# Side-chain changes in a minibinder against a halobacterial terminase small subunit

The starting design was a 90-residue minibinder that laid its first helix and a neighbouring strand against the helices of its target, the terminase small subunit from Halobacteria. Every structure and binding outcome described here came from computation rather than experiment.

Target sequence: MTEDASAHAREEDDAGSYDDLLATLDMLETEALRKVENGRVYDAENERVRIKWIRIAKDVIAEKRKVMADRDLQELTERIEQLEERADGDGVAPSGVRS

Starting binder sequence: SPDDDDIAEFVRQVREAHAEAARIARAGWTSLSVRPTVVFEDHSLTATIVFHFRSPDGTKIIELTAIVTLAEDEDEGFRVSTDVELRLIQ

Structure prediction before any mutation:
Amino acid sequence: MTEDASAHAREEDDAGSYDDLLATLDMLETEALRKVENGRVYDAENERVRIKWIRIAKDVIAEKRKVMADRDLQELTERIEQLEERADGDGVAPSGVRS
Amino acid sequence: SPDDDDIAEFVRQVREAHAEAARIARAGWTSLSVRPTVVFEDHSLTATIVFHFRSPDGTKIIELTAIVTLAEDEDEGFRVSTDVELRLIQ
């Protein structure tokens, strides 16, 4: 008894795994902050370099927030689709299968 | 230094690498591992994501390596690129 992939599975897989993506972005954020904190420090020229790392870290955090918002929206969409769970036969449930 | 658009493009390409892995999983391959590594250098930012999959018949293991790089261009700008390599491990 095998379950063929139905249209439902497609939506989770189309966006890839948000958990894996966010883990990659967490590493990016962590490494950027590490560069800021490790005191590459103090040197008249290196002050400009430190400012660059601070800007990169801020931008990475902003992009993580956008990805998290996308994940939250995708999870809500999938939850609605599962609540319409349907039967056998692909009933024309009124759910929008957009994603 | 890179600006907001450069980082957004970098993240977009990282996201695309993960989407490619999802397409492989939908083709019936089993995800065995996902291992990201991030390296910051003076003129570049690199995310390397290594994916391992087992074939649907269980006899092969492949490694998909996506290397996404944001690097300083010759004209002071930044450019984002992705290299993808696929290897048969077993």
């Amino acid at each position: 008894m095998t379950e063929d992939a139905s249209a439902h599975a497609r939506e989770e897989d189309d966006a890839g795994s948000y958990d894996d993506l966010l883990a990659t972005l967490d590493m990016l954020e962590t490494e950027a902050l590490r560069k800021v904190e490790n005191g590459r420090v103090y040197d008249a020229e290196n002050e400009r370099v430190r400012i660059k790392w601070i800007r990169i870290a801020k931008d990475v955090i902003a992009e993580k927030r956008k990805v998290m918002a996308d994940r939250d929206l995708q999870e809500l969409t999938e939850r609605i689709e599962q609540l319409e769970e349907r039967a056998d036969g692909d009933g024309v449930a009124p759910s929008g299968v957009r994603s | 230094s890179p600006d907001d658009d450069d980082i957004a493009e970098f993240v977009r390409q990282v996201r695309e690498a993960h989407a490619e892995a999802a397409r492989i999983a939908r083709a019936g391959w089993t995800s065995l591992s996902v291992r990201p590594t991030v390296v910051f250098e003076d003129h570049s930012l690199t995310a390397t994501i290594v994916f391992h999959f087992r074939s649907p018949d269980g006899t092969k293991i492949i490694e998909l390596t996506a290397i996404v790089t944001l690097a300083e261009d010759e004209d002071e700008g930044f450019r984002v690129s992705t290299d993808v390599e696929l290897r048969l491990i077993q």

From the binder's helix, Phe10 rested on target Leu28, Arg15 formed a salt bridge with Asp70, and His18 hydrogen-bonded to Thr24. From its strand, Pro36, Val38 and Phe40 covered a target surface that included Met27, Leu28, Trp53 and Ile56. Each mutant was made from, and compared with, the best design so far, called the reference.

## L45I

Replacing binder Leu45 with isoleucine left predicted binding essentially unchanged. On the second strand, leucine had touched target Leu28, whereas its isomer met Ile56, apparently an even trade of hydrophobic contacts. The starting design remained the reference.

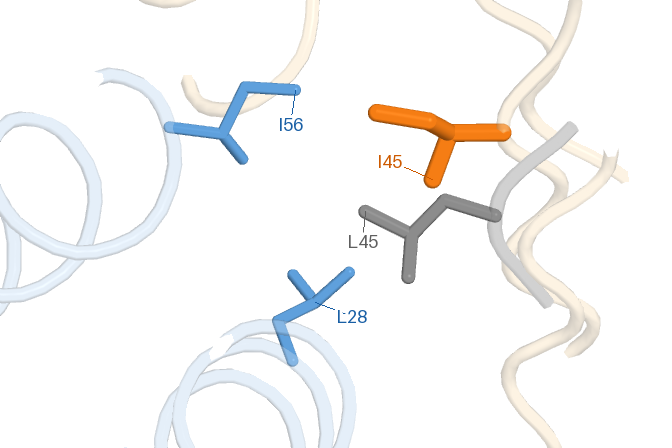
L45I beside target Leu28 and Ile56, with the old side chain gray, the new one orange and target residues blue. These views use one predicted model apiece and draw its polar contacts as dashes; only those that persist from model to model count as bonds in the text.

## I49Q

With glutamine in place of binder Ile49, predicted affinity fell. This second-strand isoleucine had only grazed target Thr24, yet the mutant could not be placed reliably on the target. So light a contact explained little; isoleucine may also have supported the binder's own fold.

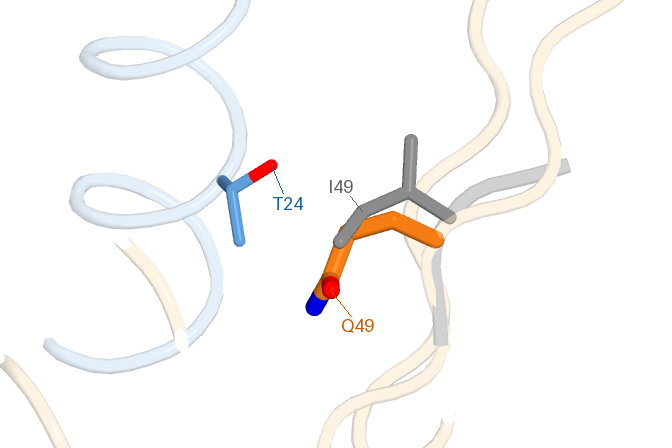
I49Q shown with target Thr24.

## H18K

The modelled interaction got far weaker when binder His18 became lysine. Histidine had nestled against target Asp20 and Leu21 while hydrogen-bonding to Thr24, and the mutant had no dependable binding geometry. A flexible chain probably could not replace a ring that supplied both packing and a well-aimed polar group.

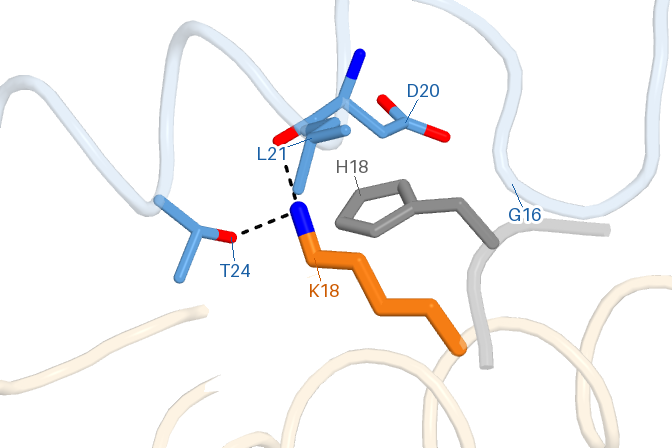
H18K among target Gly16, Asp20, Leu21 and Thr24.

## H18R

Arginine at binder position 18 also reduced predicted binding sharply. No trustworthy pose emerged to replace the histidine's fit against target Asp20, Leu21 and Thr24. A positive charge near an aspartate looked attractive on paper, but shape seemed to matter more.

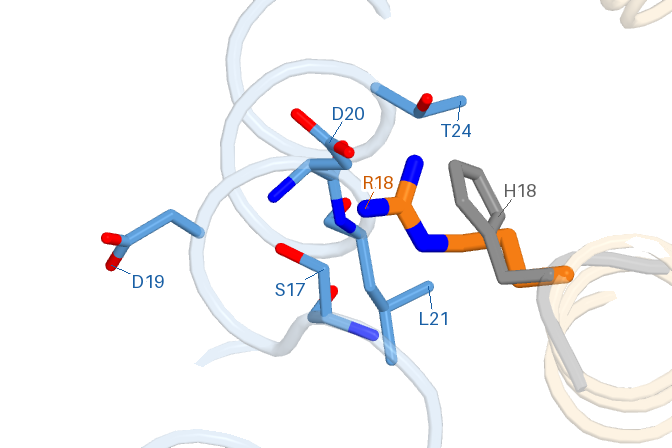
H18R laid onto the reference pose, with target Ser17, Asp19, Asp20, Leu21 and Thr24.

## E41S

Changing binder Glu41 to serine made no real difference to predicted affinity. Both side chains merely brushed target Trp53 from the first strand, suggesting that glutamate's length and charge had contributed little.

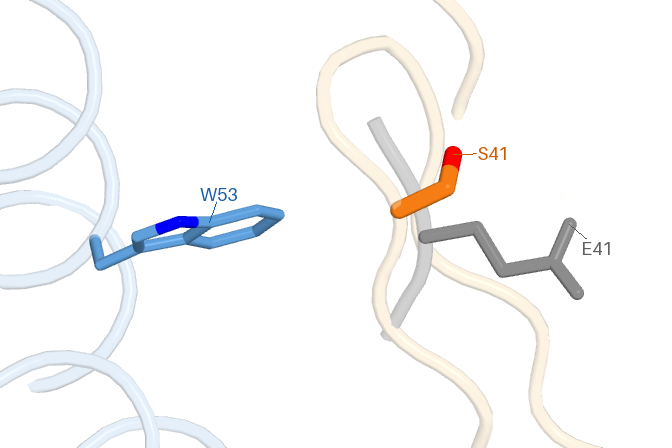
E41S next to target Trp53.

## D42E

The mutant with glutamate for binder Asp42 was expected to bind about as well as the reference. This loop position went from having no lasting contact to making a backbone hydrogen bond with target Lys52. The added bond brought no evident benefit, and Asp42 stayed.

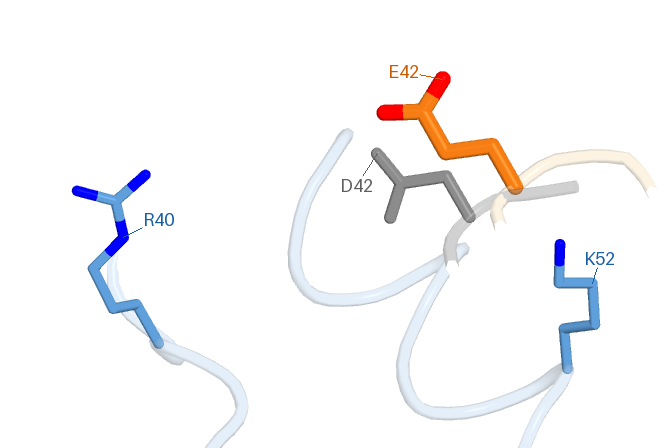
D42E with target Arg40 and Lys52.

## I49T

Predicted affinity fell steeply when threonine replaced binder Ile49. The glancing contact with target Thr24 gave way to an uncertain pose. Threonine kept isoleucine's strand-friendly branching but was smaller and more polar; together with glutamine, it pointed to a need for hydrophobic bulk here.

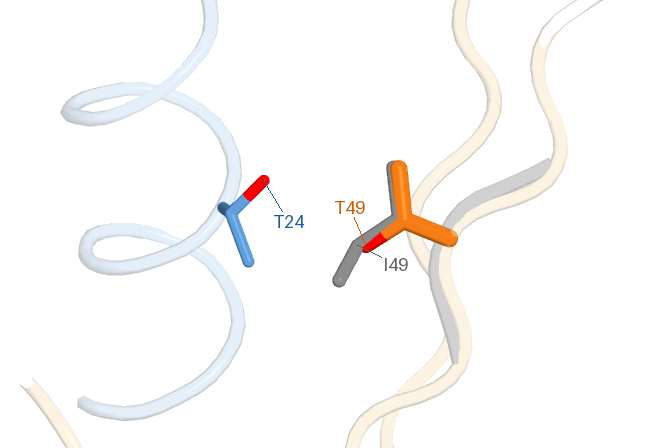
I49T superimposed on the reference pose near target Thr24.

## H18Q

Glutamine in place of binder His18 gave a far weaker modelled interaction. Although its amide could in principle mimic histidine's hydrogen bond to target Thr24, no convincing pose resulted. Neutral and charged replacements had fared alike, implying that the ring itself suited the surface at target Asp20 and Leu21.

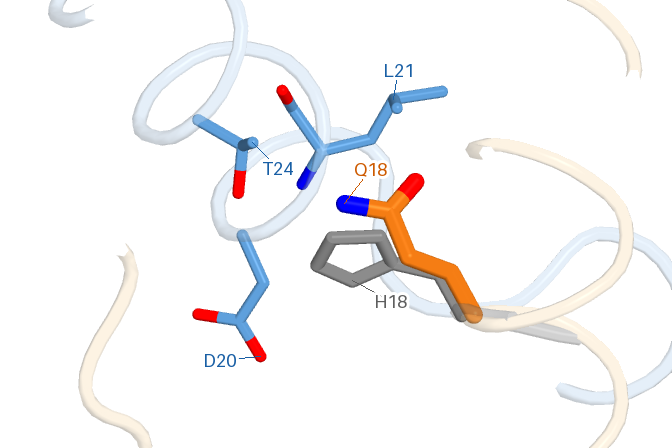
H18Q overlaid on the reference pose, with target Asp20, Leu21 and Thr24.

## V11L

Leucine in place of binder Val11 greatly improved predicted binding. From the first helix, valine had contacted target Leu25 and Glu63; leucine lay against Asp59, Val60 and Glu63, and the pose shifted. Its extra reach probably suited Val60 and the carbon stems of the flanking acids.

Elsewhere, binder Asp3 and Ile7 gained packing against target Arg55, with Asp3 also forming a salt bridge to it. Binder Ser1 left target Lys52, and binder Phe40 lost touch with Leu28 and Ile56. This mutant became the reference.

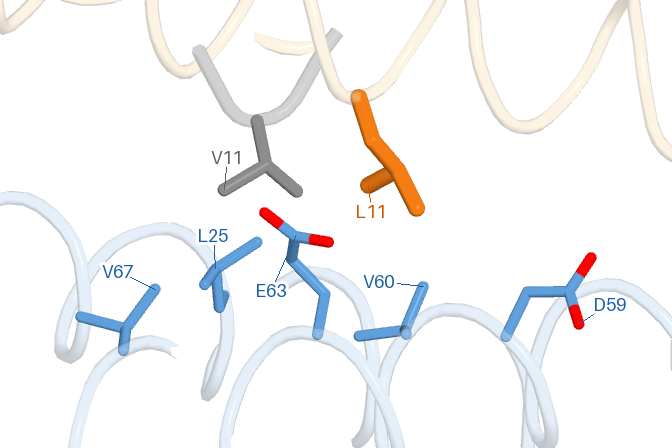
V11L among target Leu25, Asp59, Val60, Glu63 and Val67.

## L45F

On the new reference, phenylalanine for binder Leu45 left the modelled interaction about as strong as before. Leucine had touched target Leu28 and Trp53, and the ring added Glu31 and Ile56, while binder Asp3 stopped packing against target Arg55. Covering more surface offered no net advantage, so leucine stayed.

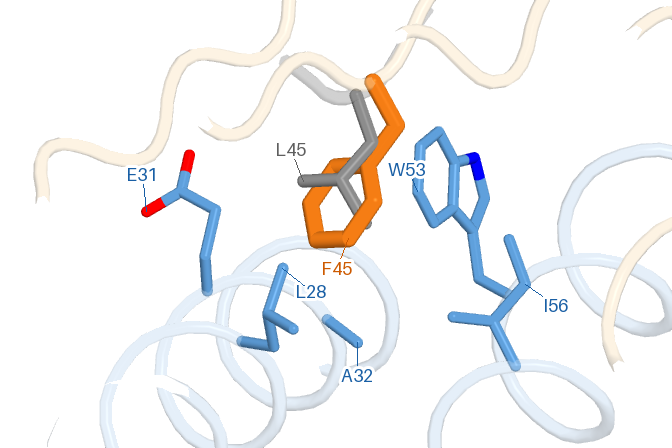
L45F with target Leu28, Glu31, Ala32, Trp53 and Ile56.

## P36L

The mutant with leucine for binder Pro36 was expected to be a much weaker binder. Either residue sat against target Thr24 and Met27, so the local contacts did not explain it. Farther off, binder Asp3 lost target Arg55 and binder Ile49 lost Thr24, although binder Pro2 and Asp42 gained contacts. Proline's rigid ring may have held the first strand in a shape that suited the wider interface.

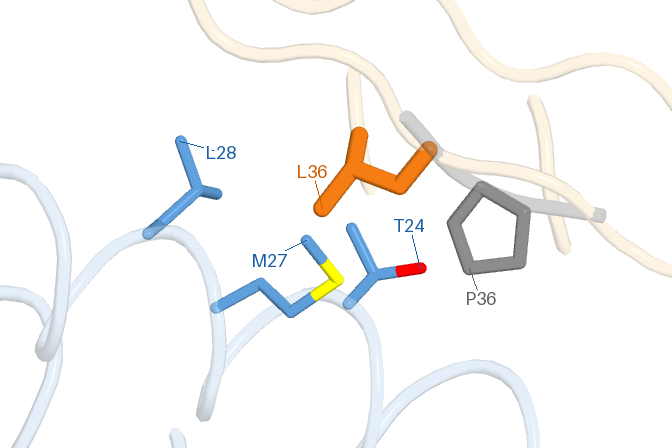
P36L beside target Thr24, Met27 and Leu28.

## L11N

Turning binder Leu11 into asparagine greatly reduced predicted binding. Asparagine kept target Glu63 but lost Asp59 and Val60. Binder Asp3 and Ile7 also released target Arg55, while binder Ser1 and Pro2 met Lys52. Since asparagine resembled leucine in shape, the position appeared to need hydrophobic character as well as the reach that valine lacked.

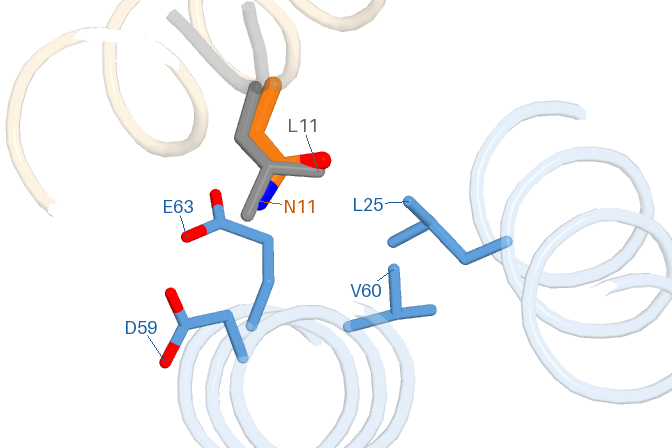
L11N with target Leu25, Asp59, Val60 and Glu63.

## S31N

Predicted affinity held steady when binder Ser31 became asparagine. Serine, on the first strand, had no persistent partner, and asparagine only skimmed target Asp20, as might be expected at the rim of an interface. Binder Asp3 again lost its packing against target Arg55 without apparent cost.

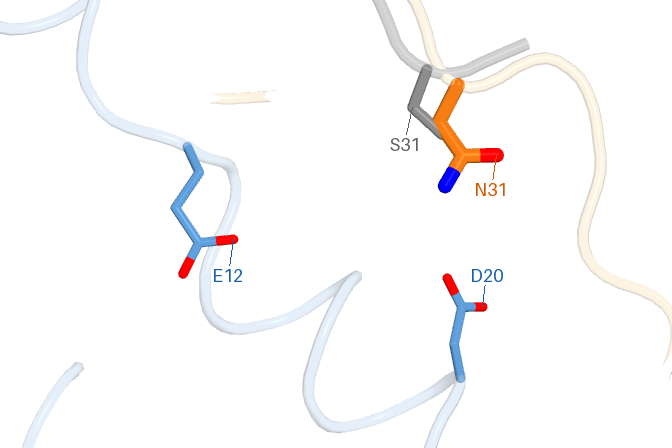
S31N with target Glu12 and Asp20.

## G77L

Predicted affinity rose when binder Gly77 became leucine. Glycine, on the fourth strand, had lightly touched target Lys52, whereas leucine made no consistent target contact. Salt bridges appeared elsewhere, joining binder Asp3, Asp42 and Glu72 to target Lys52, Lys35 and Arg48, respectively. Binder Arg26 lost its bridge to target Asp14, and binder Asp3 its packing against Arg55.

The benefit was presumably indirect, perhaps because replacing a flexible glycine steadied the strand. The V11L/G77L design became the reference.

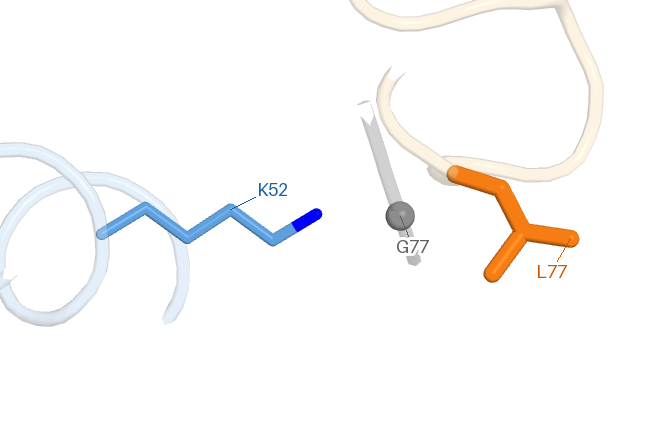
G77L shown with target Lys52.

## I49T with V11L/G77L

Threonine for binder Ile49 weakened the modelled interaction in this background too, though less severely than before. Packing against target Thr24 dwindled to a graze. Binder Asp3 and Asp42 lost their salt bridges, and binder Leu45 replaced Leu70 against target Ile56. Again the position seemed to want a larger, nonpolar side chain.

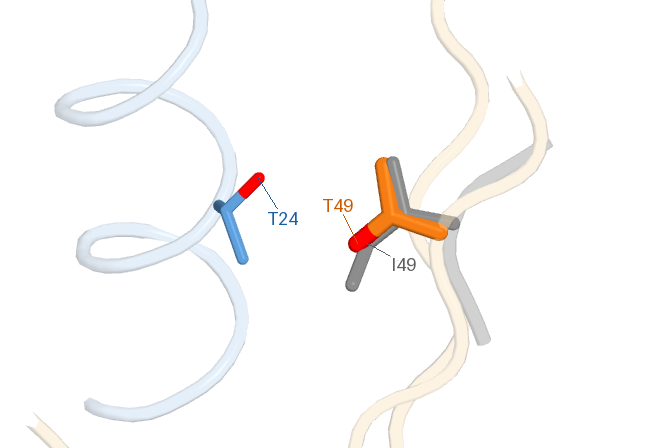
I49T beside target Thr24.

## E72K

Reversing the charge of binder Glu72 with lysine reduced predicted binding. From the third strand, glutamate had formed salt bridges with target Arg48 and Lys52; lysine held neither, probably because like charges repelled. The pose shifted, costing the bridges from binder Asp3 and Asp42 and bringing binder Arg15 close to another positive charge, target Lys66.

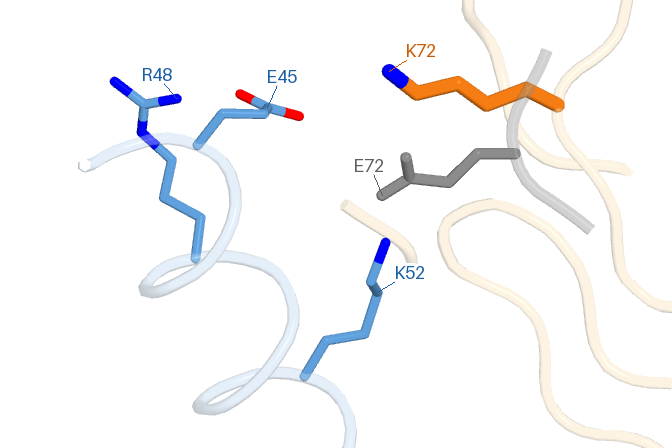
E72K with target Glu45, Arg48 and Lys52.

## L70M

Methionine for binder Leu70 left predicted affinity about level. On the third strand, leucine had met target Ile56, and the longer, flexible methionine also reached Lys52 and Trp53. Gains and losses appeared to cancel: binder Asp6 took over from Asp3 in bridging to target Lys52, while binder Leu11 lost Val60 and Glu63. The change was not kept.

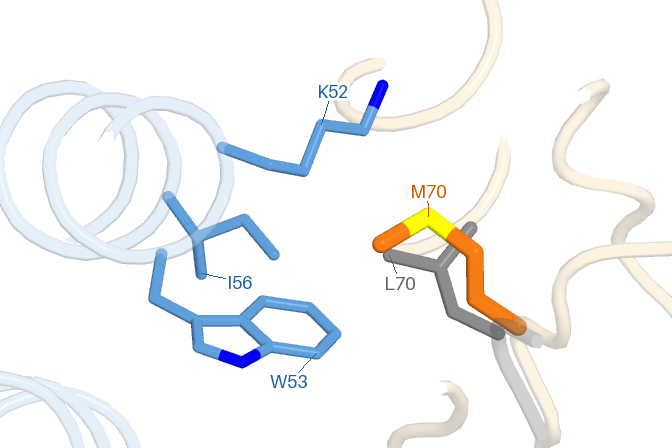
L70M beside target Lys52, Trp53 and Ile56.

## V34Y

With tyrosine for binder Val34, predicted binding was much the same. The first-strand residue still leaned on target Asp20 and added hydrogen bonds to that residue's backbone and to Thr24. Those bonds may only have repaid the cost of stripping water from the polar groups, and the reference stood.

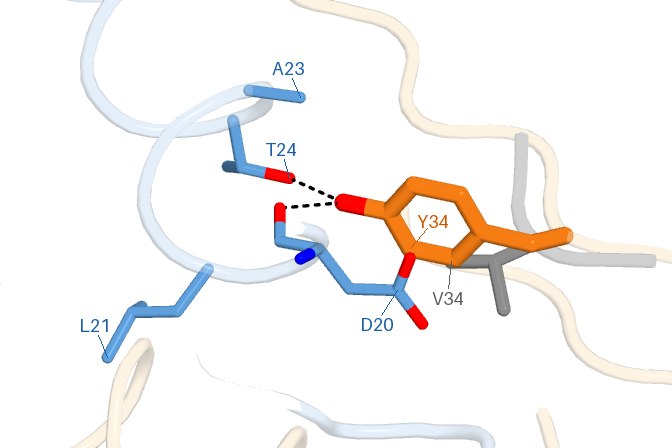
V34Y among target Asp20, Leu21, Ala23 and Thr24.

## V11L/G77L and the target's preferences

The best design overall carried V11L/G77L and was expected to be a far stronger binder than the starting design.

Final binder sequence: SPDDDDIAEFLRQVREAHAEAARIARAGWTSLSVRPTVVFEDHSLTATIVFHFRSPDGTKIIELTAIVTLAEDEDELFRVSTDVELRLIQ

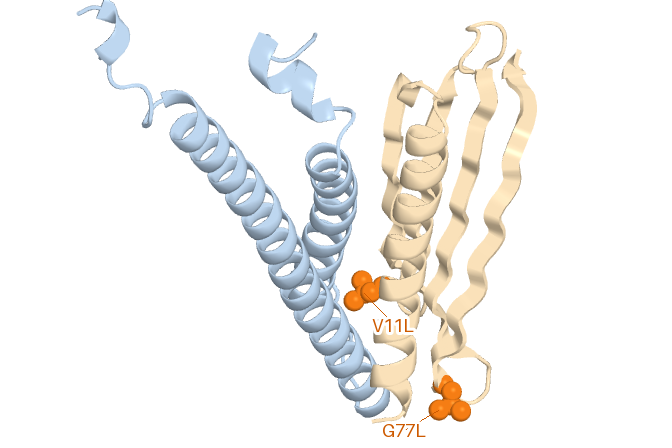
The whole final complex, with the target pale blue, the binder pale orange and the V11L/G77L side chains as orange spheres.

The predictions favored a hydrophobic centre, with binder Phe10, Val14, Val38 and Leu45 around target Leu28, and binder Ile7, Phe40, Leu70 and Phe78 around target Ile56. Among the binder positions varied, they preferred leucine at 11 to reach target Val60, and histidine's ring at 18, proline at 36 and nonpolar isoleucine at 49, all against target Thr24. Leucine also outdid glycine at 77, apparently indirectly.

Around that centre, the predictions favored complementary charges, notably an acid at binder position 72 facing target Arg48 and Lys52. They argued against lysine there, polar residues at 11 or 49, long flexible replacements for His18, and leucine at 36. Extra contacts from binder positions 34, 42, 45 and 70 were tolerated but did not raise predicted affinity.